Student: The target is 6,7-dimethyl-8-ribityllumazine synthase from a Candidatus Woesearchaeota archaeon.

Target sequence: MNIAIIVSDYNGDITREMERAAVEHAKKQKIAVVKIAHVPGAFDIPFAASKIIREKNIDGVVTLGAVIQGGTSHDEAIAHATAKSLQELSMREGKPIGFGISGPRMTREQAIARIESTATHAVDAVVKLL

Starting binder: MADLRLEENLEEGQATIYYPEELFLPVLDAASEIFRRDSEGLMLIYDFDDGTHSVTLYAMDKDDPAAVERVRELAREILEAAQ

A model of the two together, with the target as the first chain:
């Protein structure tokens, strides 16, 4: 079982820790992480996911990001559009996509407190459907 | 330096650095720092399948000449920084 992890660099101090947690959790679940992609922001995650999920050797995709409260309506719109795009992509390609994107209505402190739970939940969502 | 190899496929908007596993951390450090500074319109992908270690810098719009040039320039900078 091979997965890819896609990480937004927006709020990268948080998302880097989420990446570490996801990789460690996948290892515990005996799931191979064969690809890690970094993109500038959450809006870019669906683009990377659409490219990667079509690869024959990829059975599922985990997405990681953090959209922190105090942004604009732009940040909230990005978060919702990203979630919808990933849902549609998962159904279209018939492969699970784990959603580990914090926010948009989350404080920085809340996002930090949920690094491991958000990352591990996204991995578990993929594993349960493989 | 002996073990890093750069392959450019600029028609597809990408450049790939192949590296031995023991150089993963220097490559990761170089690529992460450079990508963090200048990532708009690009993505950075590490591949680990079947023991192969590579990192590829992609232009999201391969038909944008400026983005493709940035891929070329940044990939060469990563290669130099990792050595």
């Amino acid at each position: 079982m091979n997965i890819a992890i896609i990480v937004s660099d927006y709020n990268g101090d948080i998302t880097r820790e989420m990446e570490r947690a996801a990789v460690e959790h996948a290892k515990k679940q005996k799931i191979a992480v064969v690809k890690i992609a970094h993109v500038p922001g959450a809006f870019d995650i669906p683009f990377a996911a659409s490219k990667i999920i079509r690869e024959k050797n990829i059975d599922g995709v985990v997405t990681l990001g953090a959209v922190i409260q105090g942004g604009t309506s732009h940040d909230e719109a990005i978060a919702h559009a990203t979630a919808k795009s990933l849902q549609e992509l998962s159904m279209r390609e018939g492969k699970p996509i784990g959603f580990g994107i914090s926010g948009p209505r989350m404080t920085r402190e809340q996002a930090i407190a949920r690094i491991e739970s958000t990352a591990t939940h996204a991995v578990d969502a993929v594993v349960k459907l493989l | 330096m002996a073990d890093l190899r750069l392959e450019e496929n600029l028609e597809e908007g990408q450049a790939t650095i192949y590296y031995p596993e023991e150089l993963f951390l220097p490559v990761l450090d170089a690529a992460s720092e450079i990508f963090r500074r200048d990532s708009e319109g690009l993505m950075l992908i590490y591949d680990f399948d079947d023991g192969t270690h590579s990192v590829t810098l992609y232009a999201m719009d391969k038909d944008d000449p400026a983005a493709v040039e940035r891929v070329r320039e940044l990939a060469r900078e990563i290669l130099e920084a990792a050595q």

Tutor: All structures and binding outcomes here are computed, not measured.

Student: Does the binder's I45S variant hold on to the target more tightly?

Tutor: Seemingly not; its predicted grip loosens greatly. I45, in the binder's third strand, lies against the target's K35 and A37. Serine keeps only the A37 contact, probably because it is too small and polar to cover the lysine's hydrocarbon stem. The starting design remains the parent, our best so far.

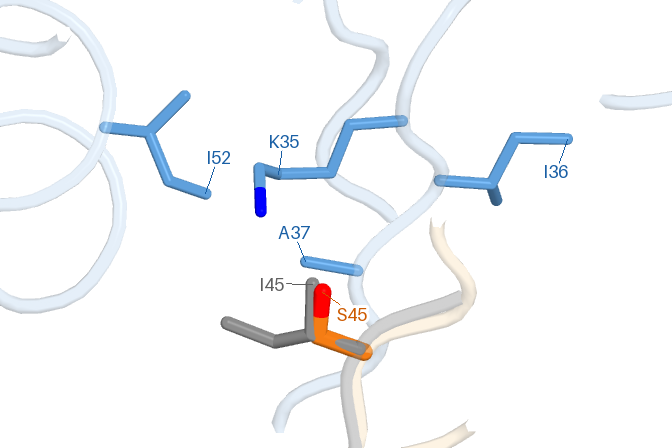
I45S beside the target's K35, I36 and A37, with the old side chain gray, the new one orange and target residues blue. Only one of the repeated predictions is pictured each time, with dashes for its possible hydrogen bonds; the text goes by what most predictions agree on, which may be fewer bonds.

Student: Do Y58F and M60I reduce the binder's affinity?

Tutor: Yes, they reduce the predicted affinity. In the fourth strand, F58 gains a contact with the target's K51. At loop position 60, isoleucine keeps the target's D44 and F47 but trades V39 for P40, and the binder's D47 stops nestling against the target's K35. Flexible methionine may fit better, though neither substitution is tested alone.

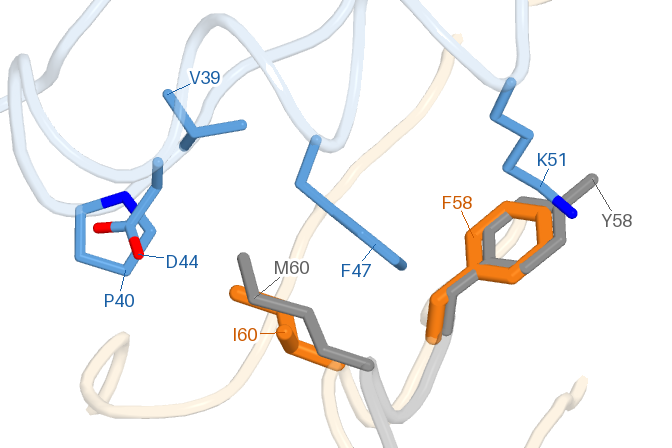
M60I and Y58F with the target's V39, P40, D44, F47 and K51.

Student: Which way does binding move with L42G, I45L, Y46N and F48M?

Tutor: Sharply downward in the prediction, and the binder cannot be placed reliably. In the parent, Y46 and F48 form backbone hydrogen bonds with the target's I36 and V34, pairing the third strand with a target strand, and the F48 ring touches both. Glycine and asparagine favor strands poorly and may unsettle that pairing, but the four effects cannot be separated.

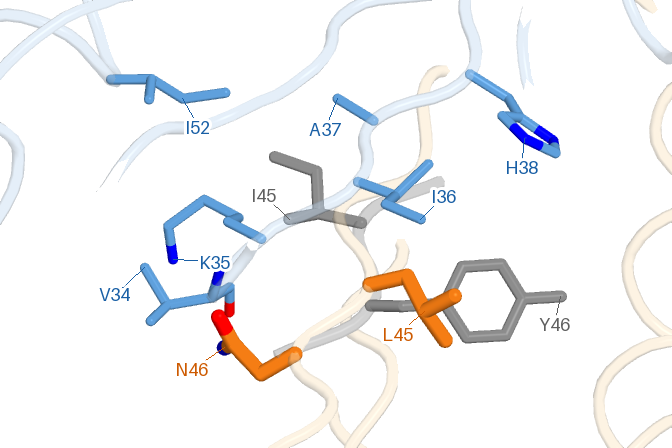
I45L and Y46N, laid onto the parent's pose, along the target's V34 to H38.

Student: Could S39R, M43I, L44A and Y46F give a tighter hold?

Tutor: No, a far looser hold is expected, with no dependable binding position. The parent's M43 reaches the target's F47, A48 and K51, while L44 makes a backbone hydrogen bond with the target's H38. Shortening these strand side chains could weaken the fit, although the changes to loop residue S39 and to Y46 come along too.

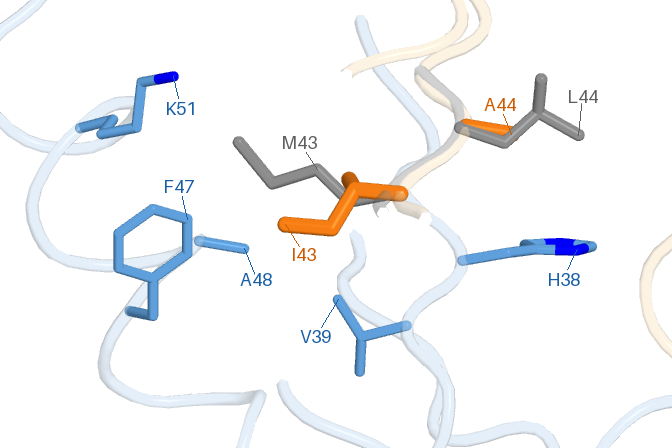
M43I and L44A near the target's H38, V39, F47, A48 and K51.

Student: After L44Y and F48Y, does the binder attach better?

Tutor: No, it is predicted to attach much less well, and where it sits becomes uncertain. Both positions pair with the target's backbone in the parent. Tyrosine could crowd position 44, or bring a hydroxyl to the greasy target residues V34 and I36 at position 48.

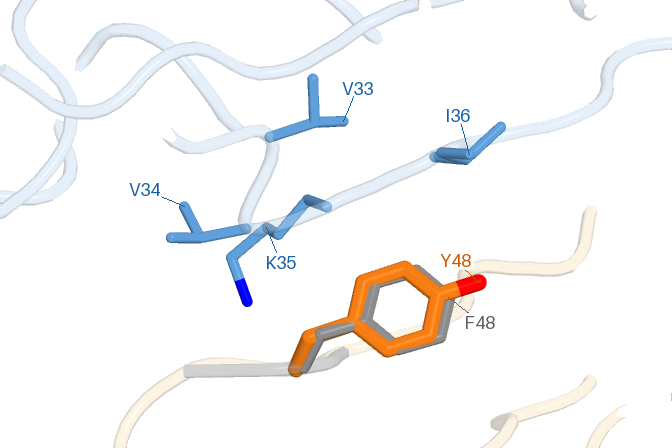
F48Y beside the target's V33, V34, K35 and I36.

Student: Would M43L and F48K be a gain or a loss?

Tutor: A large predicted loss, again without a trustworthy placement. Lysine replaces the ring beside the target's V34 and I36 with a charged chain, and branched leucine may not follow methionine's path to the target's F47 and A48. Either could be responsible.

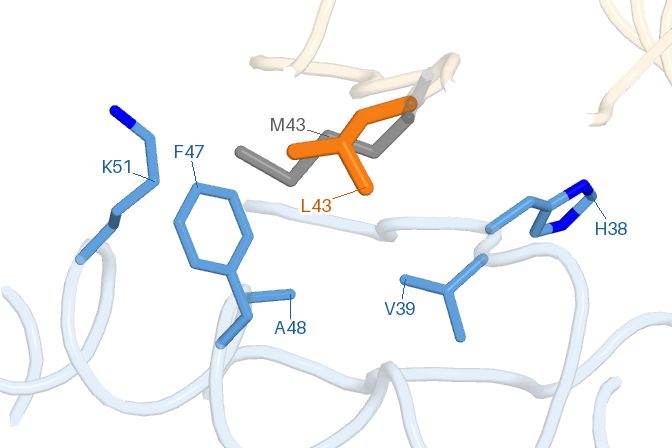
M43L near the target's H38, V39, F47, A48 and K51.

Student: Does the variant with F35N and L44T hold on more tightly?

Tutor: Seemingly not; its modelled grip is far weaker and its position unresolved. F35, on the binder's first helix, rests against the target's D9, H38 and V39. Small, polar asparagine probably cannot cover that surface, while threonine removes hydrophobic bulk from the pairing strand. The starting design is still the parent.

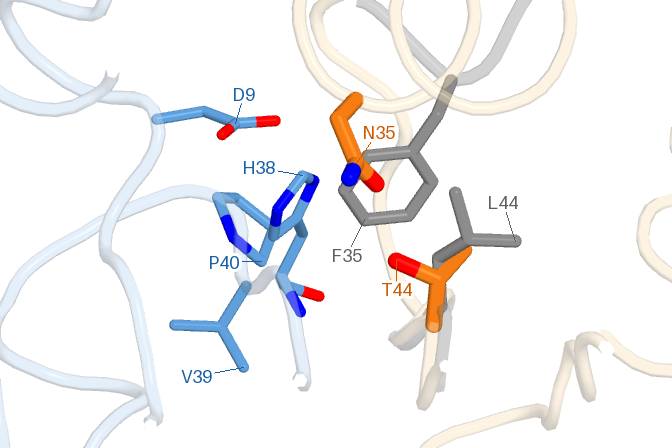
F35N and L44T, laid onto the parent's pose, with the target's D9, H38, V39 and P40.

Student: Do S32R and Y58E reduce affinity?

Tutor: No, they raise the predicted affinity. Neither original residue touches the target consistently. E58 now forms a salt bridge with the target's K51, and R32, on the first helix, lies against the target's R16 despite their like charges. The bridge plausibly helps, though it is not isolated. The gain comes even as the binder's F35, S39 and M43 lose contacts with the target's V39, P40 and K51, respectively. This becomes the parent.

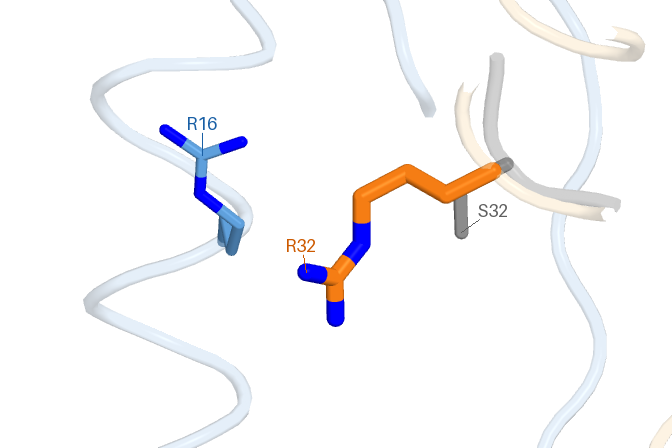
S32R beside the target's R16.

Student: Which way does binding move with S39R and E80A?

Tutor: There is no clear change in the prediction. Arginine turns a glancing contact with the target's P40 into a fuller one, and the binder's F35 regains the target's V39. Position 80, on the second helix, stays off the interface. The parent is unchanged.

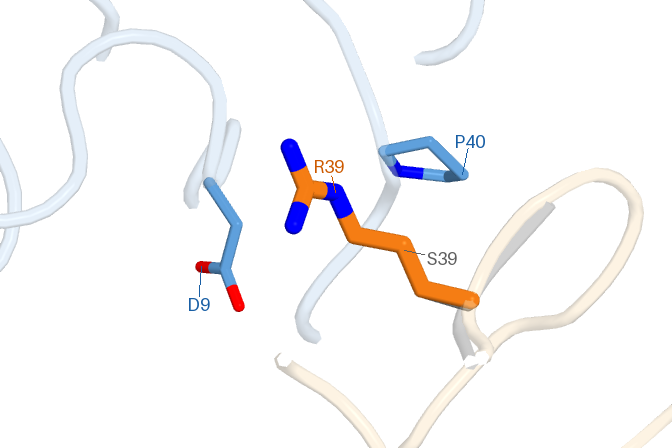
S39R near the target's D9 and P40.

Student: Could R32L, F35Y, D49A and D50G give a tighter hold?

Tutor: No, the modelled hold is looser. L32 touches the target's H38 instead of R16. Y35 hydrogen-bonds to the backbone of that histidine but loses the target's D9. In the loop after the third strand, A49 cannot make aspartate's hydrogen bond to the target's N57 and only grazes V34, while position 50 stays out of contact. The losses may outweigh the new bond.

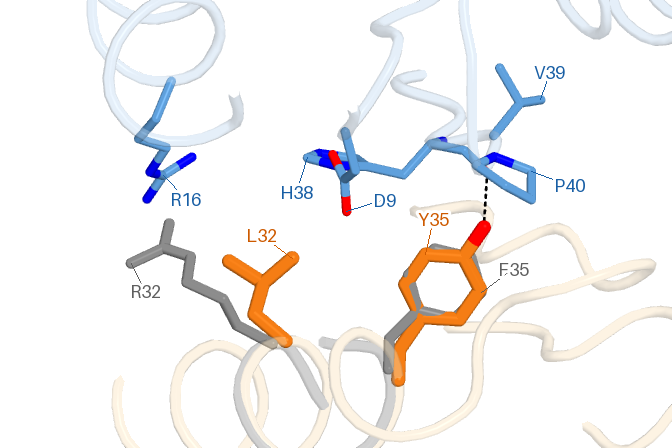
F35Y and R32L with the target's D9, R16, H38, V39 and P40.

Student: After S39Y and I45M, does the binder attach better?

Tutor: No, much less well, by prediction. Y39 settles against the target's P40, but M45 keeps only A37 and loses K35, as serine did. The binder's M43 also loses the target's F47. Since methionine is hydrophobic too, isoleucine's branched, strand-favoring shape may matter, although Y39 could share the blame.

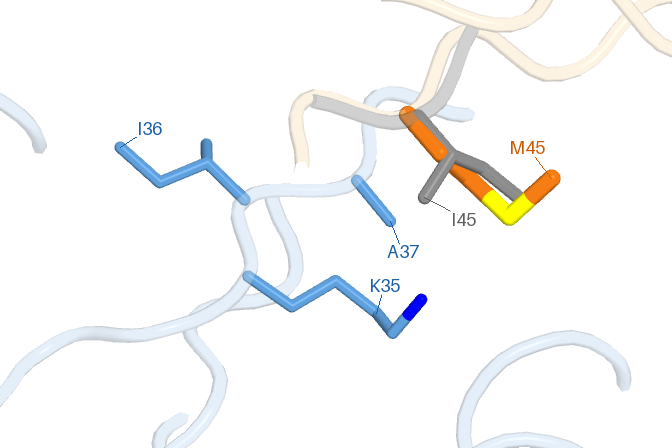
I45M beside the target's K35, I36 and A37.

Student: Would S39R alone be a gain or a loss?

Tutor: Neither; predicted binding stays about the same. Arginine reaches the target's D9 and P40, so added contact need not mean added affinity. The similar result with E80A included suggests that E80A does little.

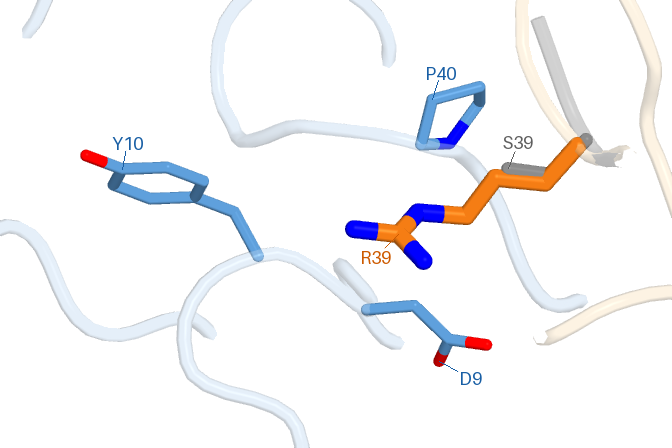
S39R with the target's D9, Y10 and P40.

Student: Does the variant with G41N and L42I hold on more tightly?

Tutor: Seemingly not; its predicted grip loosens greatly. G41 only brushes the target's P40, and L42 skims H38, V39 and P40. Afterward, just the light touch between I42 and P40 remains. Such faint contacts do not explain the drop. Perhaps the loop entering the third strand needs glycine's flexibility.

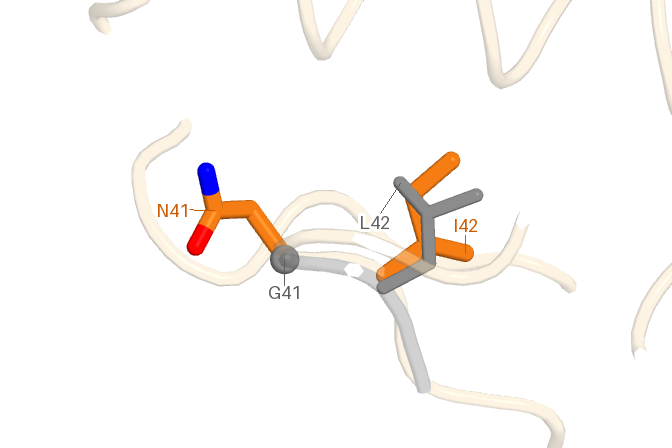
L42I and G41N, with no target residue close enough to be drawn.

Student: Do F35V, S39F, E40Q and I45E reduce affinity?

Tutor: Yes, the computed affinity falls steeply. V35 keeps the target's D9 but loses H38, F39 spreads over the target's H38, V39 and P40, and Q40 still just grazes P40. E45 forms a salt bridge with the target's K35, but gives up isoleucine's nonpolar contacts and approaches the target's like-charged E55. The binder's M43 again loses F47 on the target. The new contacts apparently cannot make up for those lost.

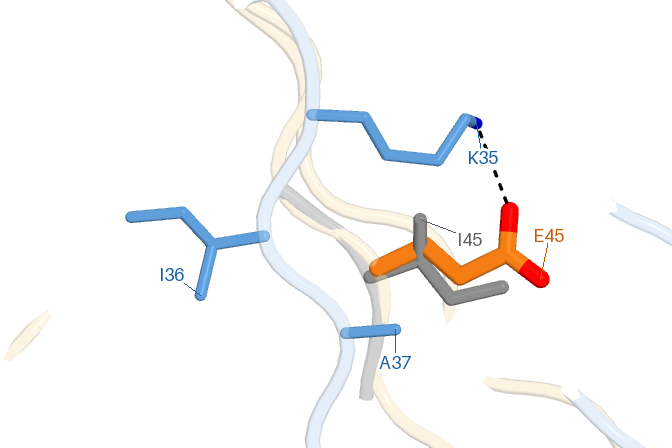
I45E beside the target's K35, I36 and A37.

Student: Which way does binding move with A30V, F35W, D49N and E80A?

Tutor: Upward: predicted binding improves. W35 covers the target's D9, H38, V39 and P40, where phenylalanine reached only the first two. The binder's neighboring R36 now leans on D9 and forms a salt bridge with it. N49 keeps the hydrogen bond to the target's N57 while losing V34, and positions 30 and 80 stay off the interface. The broader ring is a likely contributor, though it is not tested alone. All four substitutions enter the parent.

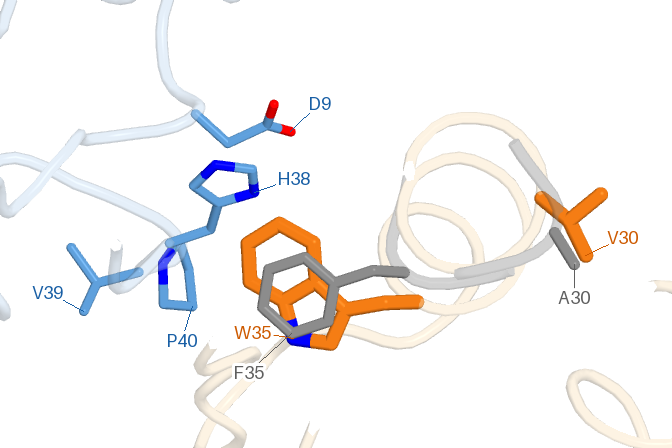
F35W and A30V with the target's D9, H38, V39 and P40.

Student: Could F24M give a tighter hold?

Tutor: Yes, a tighter hold is predicted. Neither side chain at this first-helix position has a lasting contact with the target. Elsewhere, the binder's L44 gains another hydrogen bond to the target's H38, and Y46 now lies against the target's I36 and H38. The effect seems indirect, perhaps a repacking within the binder that seats its strand better. F24M is kept.

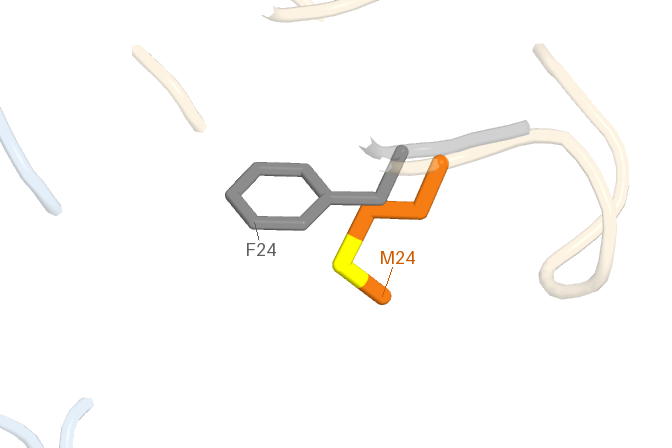
F24M, with no target residue close enough to be drawn.

Student: Which design is best overall?

Tutor: This last one, carrying F24M, A30V, S32R, F35W, D49N, Y58E and E80A. It is predicted to bind far better than the start, with a confidently modelled interface in which R32 also forms a salt bridge with the target's D9.

Final binder: MADLRLEENLEEGQATIYYPEELMLPVLDVAREIWRRDSEGLMLIYDFNDGTHSVTLEAMDKDDPAAVERVRELAREILAAAQ

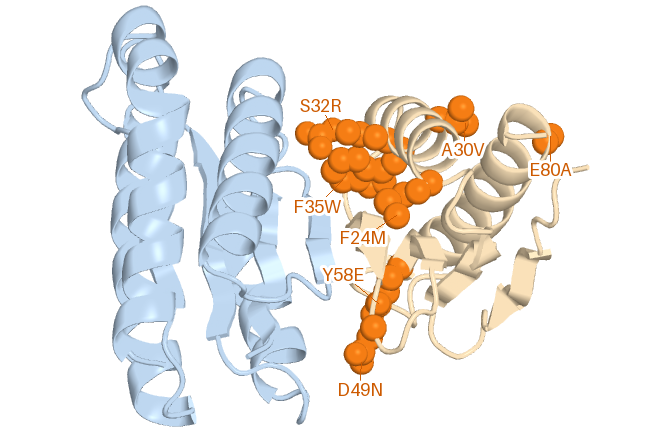
The final complex, with the target pale blue, the binder pale orange and side chains that differ from the start as orange spheres.

Student: What does this target want from a binder?

Tutor: The predictions favor a strand whose backbone pairs with the target's V34, I36 and H38 through binder residues F48, Y46 and L44. Around it they favor hydrophobic side chains: isoleucine at 45 against the target's K35 and A37, phenylalanine at 48 against V34 and I36, and methionines at 43 and 60 around V39 and F47. Binder position 35 suits a broad aromatic ring over the target's D9 and H38 to P40.

The favored design also pairs charges: binder R32 and R36 with the target's D9, binder D47 with K35, and binder E58 with K51. A hydrogen-bonding side chain at 49 meets the target's N57, and methionine at 24 seems to help from behind the interface.

The predictions argue most directly against serine at 45. From combined substitutions, they also discourage other replacements there, smaller residues at 35, and changes to G41, L42, M43, L44, Y46, F48 or M60. Extra contact at binder position 39 brings no predicted benefit.